# Exploring an antibody Fv against a NifU C-terminal domain protein

The target is the NIF system FeS cluster assembly NifU C-terminal domain-containing protein from the Terrabacteria group.

Target sequence: MKDKEIEKKINEVLDKIRPYLENDGGSVKFNRYENGVVYVTLVGACAGCPLASSTLEDGIETALVNEIPEVIKVINEN

Starting Fv, numbered sequentially along each chain: VH: QVQLVQSGAEVKKPGASVKVSCETSGYSISKSAISWVRQAPGHGLEWMGWIIPFFDMTNYAQKLQGRVTMTTDTSTSTAYMELRSLRSDDTAVYYCARAHLFTFTLLYWGQGTLVTVSS VL: DIQMTQSPSSVSASVGDRVTITCRASQGISKYLAWFQHKPGKAPKLLIYAASSLYSGVPSRFSGSGSGTDFTLTISSLQPEDFATYYCQQNYELPLTFGQGTRLEIK

Predicted complex (target, then binder):
Amino acid sequence: MKDKEIEKKINEVLDKIRPYLENDGGSVKFNRYENGVVYVTLVGACAGCPLASSTLEDGIETALVNEIPEVIKVINEN
Amino acid sequence: QVQLVQSGAEVKKPGASVKVSCETSGYSISKSAISWVRQAPGHGLEWMGWIIPFFDMTNYAQKLQGRVTMTTDTSTSTAYMELRSLRSDDTAVYYCARAHLFTFTLLYWGQGTLVTVSS
Amino acid sequence: DIQMTQSPSSVSASVGDRVTITCRASQGISKYLAWFQHKPGKAPKLLIYAASSLYSGVPSRFSGSGSGTDFTLTISSLQPEDFATYYCQQNYELPLTFGQGTRLEIK
Repeated sequence: MKDKEIEKKINEVLDKIRPYLENDGGSVKFNRYENGVVYVTLVGACAGCPLASSTLEDGIETALVNEIPEVIKVINEN
Repeated sequence: QVQLVQSGAEVKKPGASVKVSCETSGYSISKSAISWVRQAPGHGLEWMGWIIPFFDMTNYAQKLQGRVTMTTDTSTSTAYMELRSLRSDDTAVYYCARAHLFTFTLLYWGQGTLVTVSS
Repeated sequence: DIQMTQSPSSVSASVGDRVTITCRASQGISKYLAWFQHKPGKAPKLLIYAASSLYSGVPSRFSGSGSGTDFTLTISSLQPEDFATYYCQQNYELPLTFGQGTRLEIK
């Protein structure tokens, strides 16, 4: 599958997640996809919070890995 | 108005299980984390664990690992905490609390459920 | 686990007094600290989050300060409804942990 097609699927999943984050004053931004790794930025209310970063990275990663076989990891770049 | 309404007080024998319910209104349970906190008589507050329903994620305090299960039913907007193999030192008031998704700050609390474990 | 130690364990004060309660973390927790008020028979109430941010609906006589390991809750002019037990709680890492509480009593 081409990277552009994978990125489209990534953004579709992130669009489903984003309203839940926005309800608490945050959001998630897609940065790029490289070799199975999705890079995002957690935006808003808790940018830089260690507990939020680890917990939401794991949650977003689980959602993406379950929906998109090519995805293996999510990294929050703050 | 955000409200968390918990099930009524329970009396249990050692070795039994208890399942406390926490019905949320004014807010979708799927849009936040739910923490459970307890207070034994004469003691301070003790965090038991949390569930993030949207991500189907749980984390339990290590001392309760293997004895506690936290679940949600999004169709009824209700969270549940089940504590098994009850002991007398599990006697406490049990609270559910809606946590901020990013900071896990405990924003809104239920009224508490007294669970008494006695012979 | 991060231990949270409050001081004093109890304080007696009169209406109108300025009261200060401290909370110390066993390691740096940046600003990820909350303060709660708890009255017998009631649910705890959030007062302060992120060390110094006043929660919506909380009177301005409450304030928080500090970062790292040392934190302070201040009530600038004590009111009758402020007699309660106060807890700090870190939300820097799991498990979430509370201080042992400070009981504020009528003098």

All structures and binding effects here come from computation, not experiment.

## Round 1: VH F to Y at 54, F to I at 55; VL Y to F at 32

With these three replacements, the binder likely ranks far below the starting design, which remains the baseline.

Originally, VH F54 rests on target I17 and Y20, VH F55 covers target I17, L56, G59 and I60, and VL Y32 meets target C49 and P50. The variant cannot be placed reliably, so its contacts are unknown and no single replacement can be blamed.

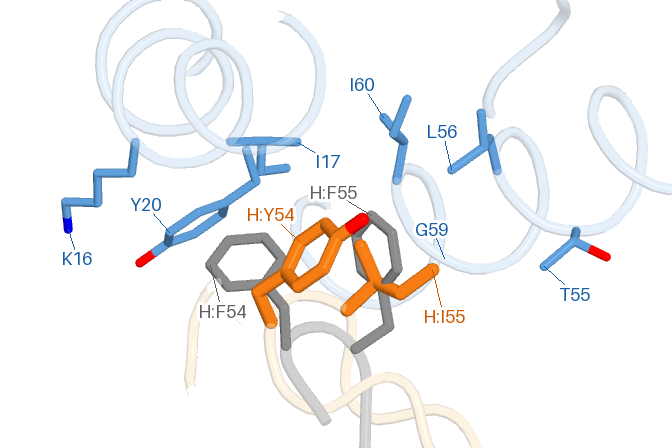
VH F to Y at 54 and F to I at 55 near target I17, Y20 and I60, with old side chains gray, new ones orange and target residues blue. Only one of the repeated predictions is pictured each time, with dashes for its possible hydrogen bonds; the description keeps to bonds found in a majority of the models.

## Round 2: VH F to R at 54

Following F to R at VH position 54, predicted binding is reduced, so the baseline stays.

Arginine still reaches target Y20 but gives up I17. VH F55 also loses target I60, and VH H100 loses its hydrogen bond to the target D24 backbone. A flexible, charged side chain probably covers this hydrophobic helix face less well than a phenyl ring.

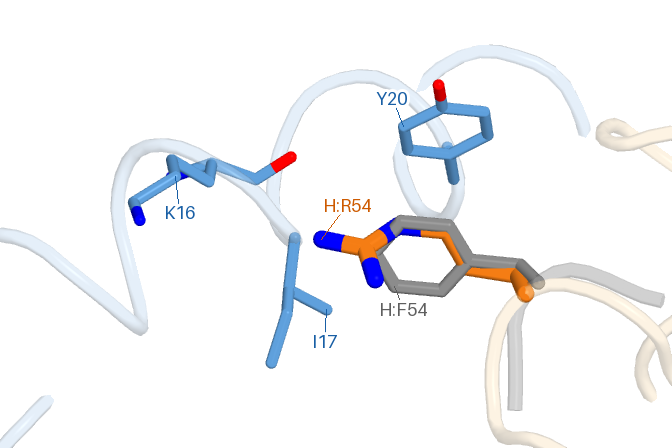
VH F to R at 54 beside target K16, I17 and Y20.

## Round 3: VL L to D at 94

The variant with L to D at VL position 94 is a stronger predicted binder and becomes the baseline.

Leucine lies against target L51, whereas aspartate only grazes it, and VL L96 takes up contact with that residue. Local repacking may help, though this exchange does not clearly explain the gain.

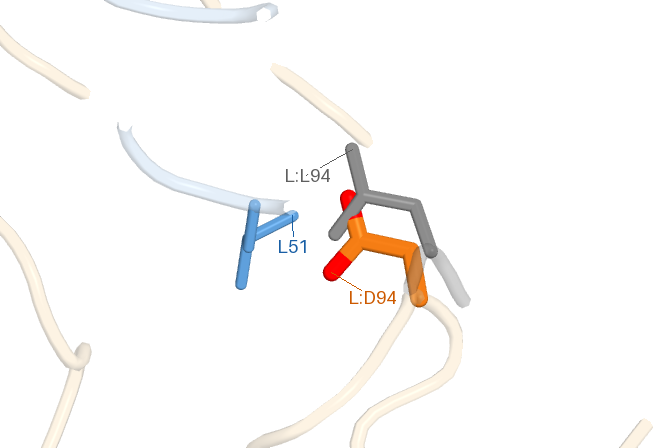
VL L to D at 94 beside target L51.

## Round 4: VH A to L at 99

The modeled complex suggests that A to L at VH position 99 tightens binding, so it joins the baseline.

Neither side chain does more than brush target D24. Elsewhere, VH F104 gains target A52, and VL D94 takes over from VL L96 against target L51. The benefit looks indirect, perhaps because the bulkier residue adjusts how CDR-H3 sits.

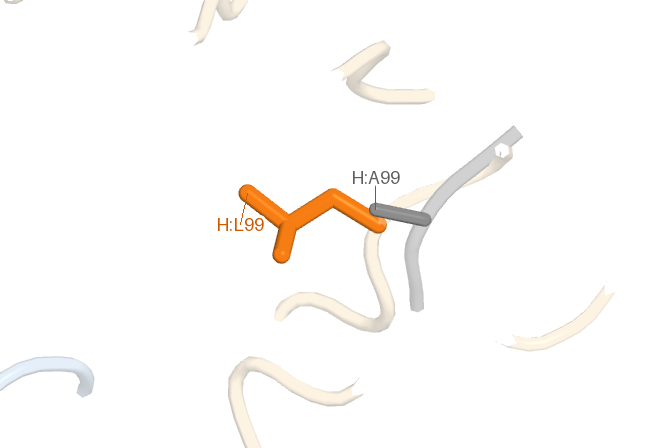
VH A to L at 99, with no target residue close enough to draw.

## Round 5: VH F to T at 102; VL Y to V at 32, Y to K at 92

This triple variant is predicted to bind less favorably than the baseline and is dropped.

VH F102 nestles among target L21, D24, G26, C46 and L56; threonine offers only a hydrogen bond to the D24 backbone. VL V32 loses target P50 and tyrosine's hydrogen bond to the target G48 backbone, while VL K92 gains target P50 and a backbone hydrogen bond with L51. Losing the phenyl ring is a plausible cost, but it is not tested alone.

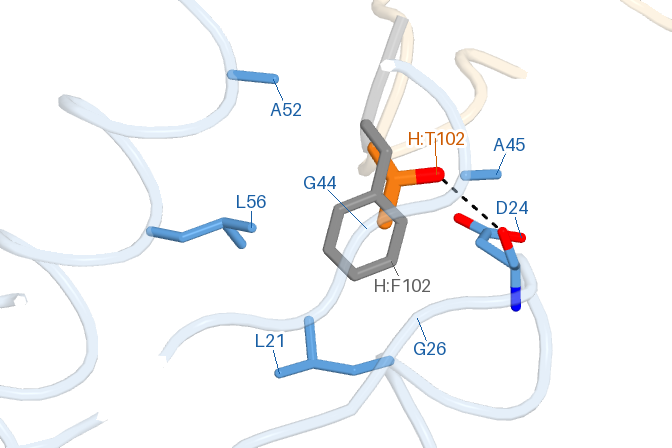
VH F to T at 102 among target L21, D24, G26 and L56.

## Round 6: VL Y to N at 92

Once Y to N at VL position 92 is introduced, the predicted interaction is essentially unaltered, and the baseline keeps tyrosine.

Both residues merely skim target P50 and L51, suggesting that the ring contributes little in this background.

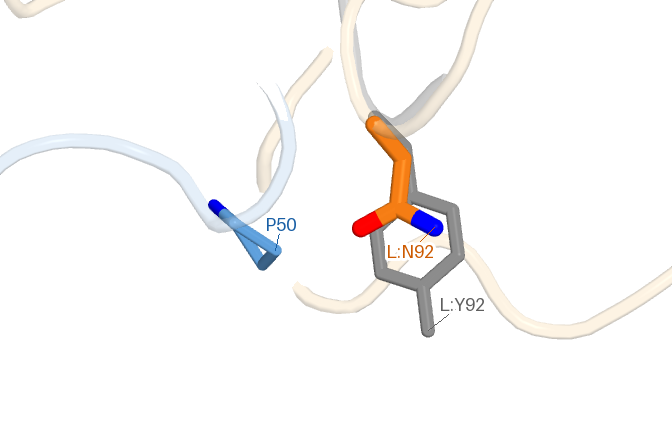
VL Y to N at 92 beside target P50.

## Round 7: VH F to H at 54, H to R at 100; VL L to F at 96

With these replacements together, the binder likely ranks far below the baseline, and none is kept.

VH H54 retains target Y20. VH R100 preserves the hydrogen bond to the target D24 backbone but loses C46. VL F96 settles against target L51 as VL D94 leaves it. These modest shifts neither explain so large a drop nor single out a culprit.

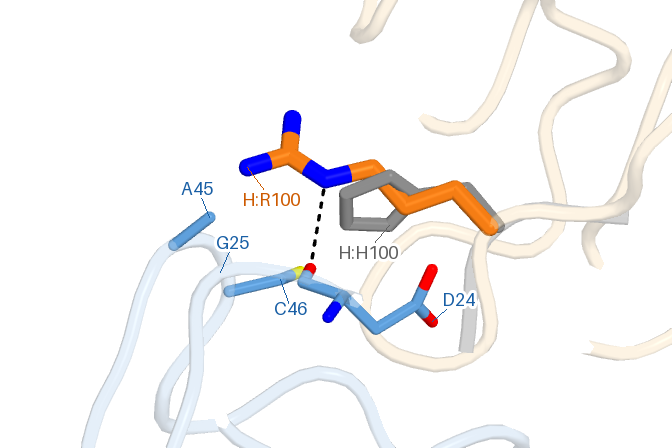
VH H to R at 100 near target D24 and C46.

## Round 8: VH L to N at 101

Following L to N at VH position 101, computed binding is reduced, so leucine stays.

Asparagine keeps the backbone hydrogen bond to target D24 and adds hydrogen bonds to Y20 and D24, but abandons L56. Meanwhile, VH K31 loses target Y20, and VH H100 loses its bond to the target D24 backbone. Polar groups must shed water to pair up, so the new bonds may not repay what is lost.

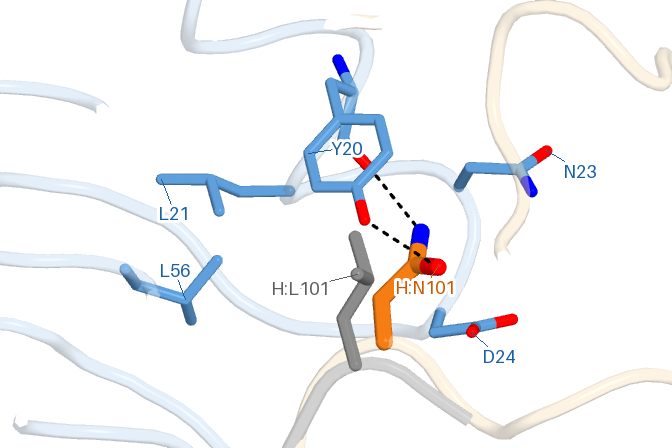
VH L to N at 101 among target Y20, D24 and L56.

## Round 9: VH T to S at 103

The variant with T to S at VH position 103 is predicted to be roughly equivalent to the baseline, which stands.

Threonine lightly touches target C46 and C49, and serine is similarly peripheral to C49 and A52. The methyl group appears dispensable here.

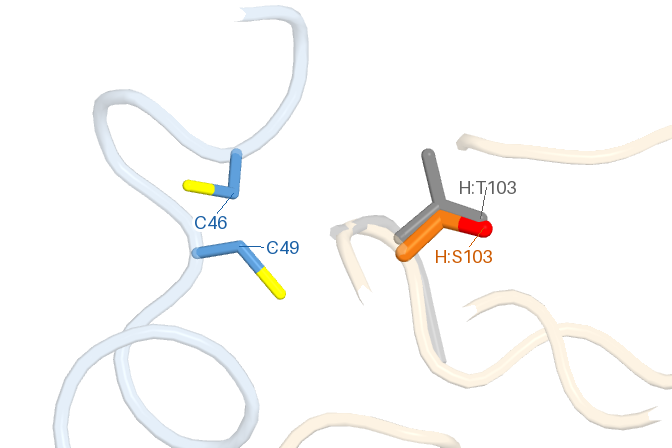
VH T to S at 103 near target C46 and C49.

## Round 10: VH T to S at 103, F to H at 104; VL N to H at 91

The modeled complex suggests that this combination tightens binding, and all three replacements enter the baseline.

VH H104 keeps phenylalanine's contacts with target L51 and T55, loses A52, and adds a hydrogen bond to T55. VH S103 now sits against target C46, while VL position 91 stays marginal. VH F102 gains target A47 and a backbone hydrogen bond with A52, VH M57 gains target D58, and VL D94 loses target L51.

A polar ring plausibly suits a surface mixing leucine and threonine. Still, serine alone is neutral and neither histidine is tested separately, so the credit belongs to the set.

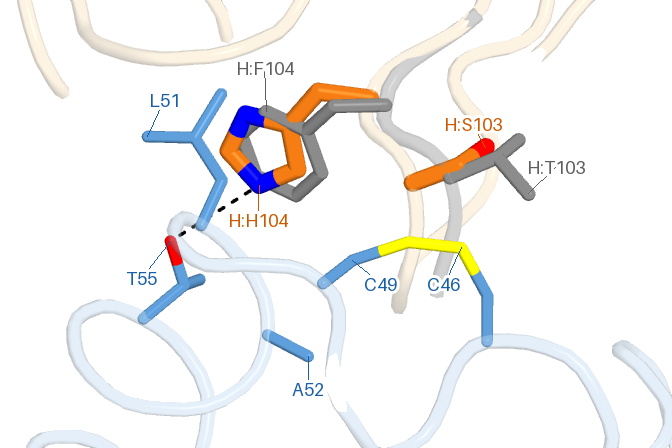
VH F to H at 104 and T to S at 103 near target C46, L51 and T55.

## Round 11: VH K to Q at 31

The variant with K to Q at VH position 31 is expected to bind about as favorably as the baseline and is not adopted.

Glutamine still leans on target Y20. The backbone hydrogen bond to target N23 disappears, as does the contact between VH S103 and target C46, apparently at little cost.

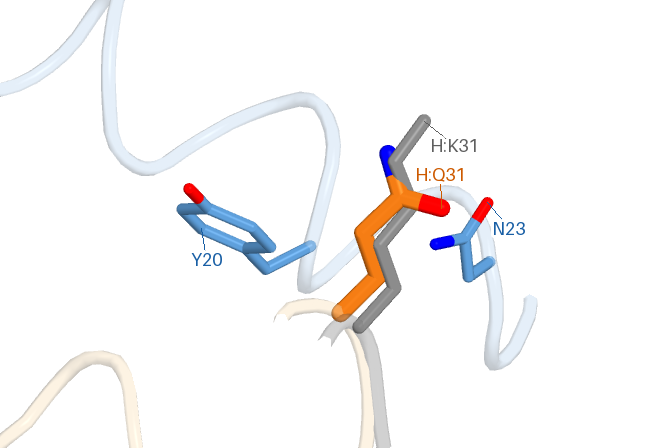
VH K to Q at 31 beside target Y20 and N23.

## Round 12: VL E to D at 93

Once E to D at VL position 93 is introduced, the modeled interaction holds steady, and the baseline is unchanged.

Either acid scarcely reaches target L51, so shortening the side chain probably has little to disturb.

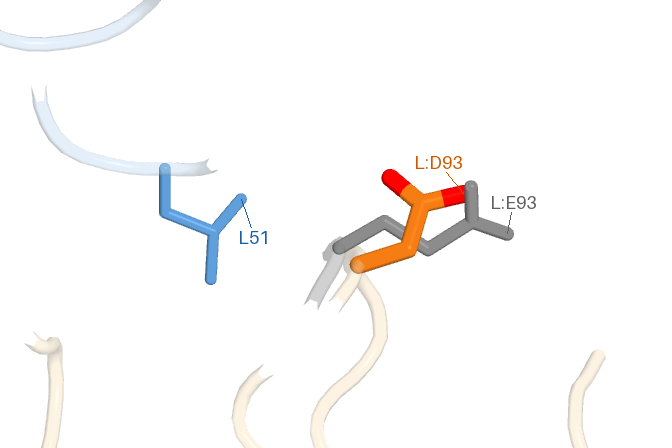
VL E to D at 93 near target L51.

## Round 13: VH K to T at 31

With K to T at VH position 31, the binder likely ranks alongside the baseline, which keeps lysine.

Like glutamine, threonine holds target Y20 without the bond to N23, and VH S103 again loses target C46. A positive charge seems unnecessary here.

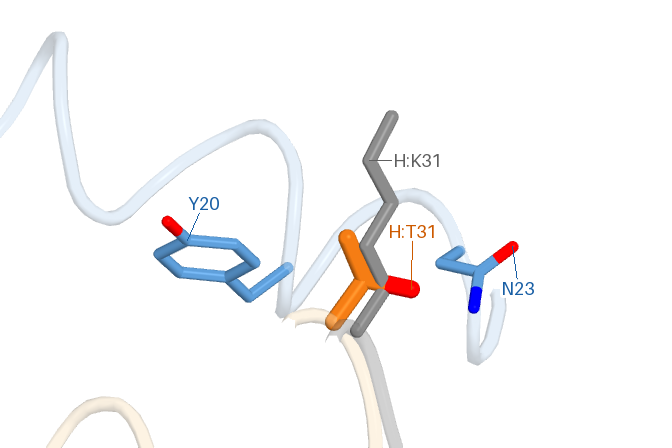
VH K to T at 31 beside target Y20 and N23.

## Round 14: VH F to I at 55, L to E at 101; VL Y to W at 32

Following these replacements, predicted binding falls far below the baseline, and all are discarded.

VH E101 gains target L21 and L56, but loses the backbone hydrogen bond to D24 and puts a negative charge beside that acid. VH I55 trades target I60 for L56, and VL W32 spreads onto target C46 and G48, while VH F102 loses target C46 and A47. Charge repulsion is a reasonable suspect, but VH I55 also appears in the poor variant of round 1, so the blame is unresolved.

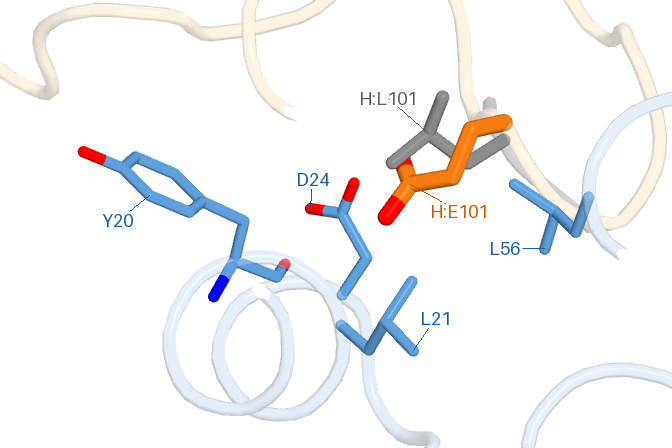
VH L to E at 101 among target L21, D24 and L56.

## Round 15: VH K to W at 31

The variant with K to W at VH position 31 is a roughly equivalent predicted binder, so the baseline stands.

Tryptophan covers target P19 as well as Y20, but lacks the backbone bond to N23. With glutamine and threonine also neutral, this looks like a tolerant position.

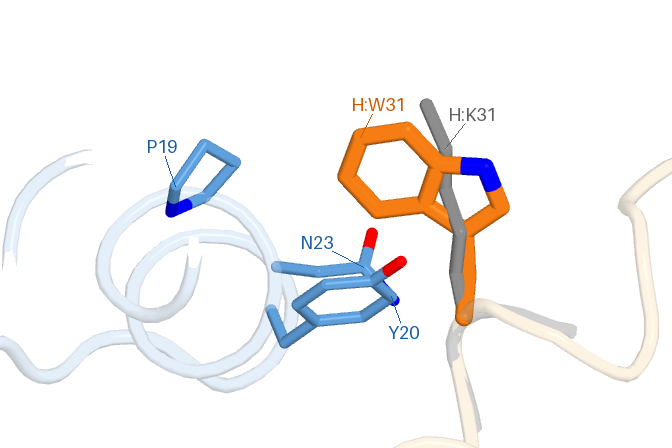
VH K to W at 31 beside target P19, Y20 and N23.

## The resulting design

The best design comes from round 10 and is predicted to bind far better than the start, with a confidently modeled interface. In VH it carries A to L at position 99, T to S at 103 and F to H at 104. In VL it carries N to H at position 91 and L to D at 94.

Final sequence: VH: QVQLVQSGAEVKKPGASVKVSCETSGYSISKSAISWVRQAPGHGLEWMGWIIPFFDMTNYAQKLQGRVTMTTDTSTSTAYMELRSLRSDDTAVYYCARLHLFSHTLLYWGQGTLVTVSS VL: DIQMTQSPSSVSASVGDRVTITCRASQGISKYLAWFQHKPGKAPKLLIYAASSLYSGVPSRFSGSGSGTDFTLTISSLQPEDFATYYCQQHYEDPLTFGQGTRLEIK

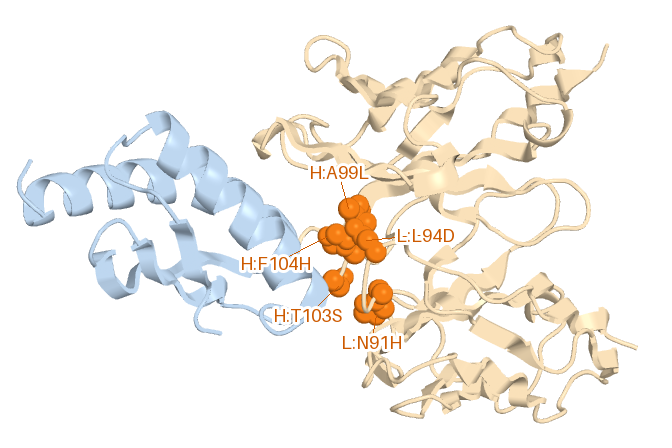
The final complex, with the target pale blue, the binder pale orange and side chains that differ from the start as orange spheres.

## What this target wants from a binder

The predictions favor hydrophobic coverage of the target's helices: VH F54 on target I17 and Y20, VH F55 on target I17, G59 and I60, and VH F102 reaching target L21, L56 and the C46 loop. They also favor surrounding target D24 with a salt bridge from VH R98 and hydrogen bonds from VH H100 and the backbone of nonpolar VH L101.

At target T55, the favored design pairs VH W50 with the hydrogen-bonding ring of VH H104, while VL Y32 covers target C49 and P50. VH L99 and VL D94 improve predicted binding despite little direct contact. VH 31, VL 92 and VL 93 tolerate the single replacements tried.

The predictions argue against arginine at VH 54 and asparagine at VH 101. Less certainly, since the evidence comes from combinations, they discourage shrinking VH F55 or F102 and placing an acid beside target D24.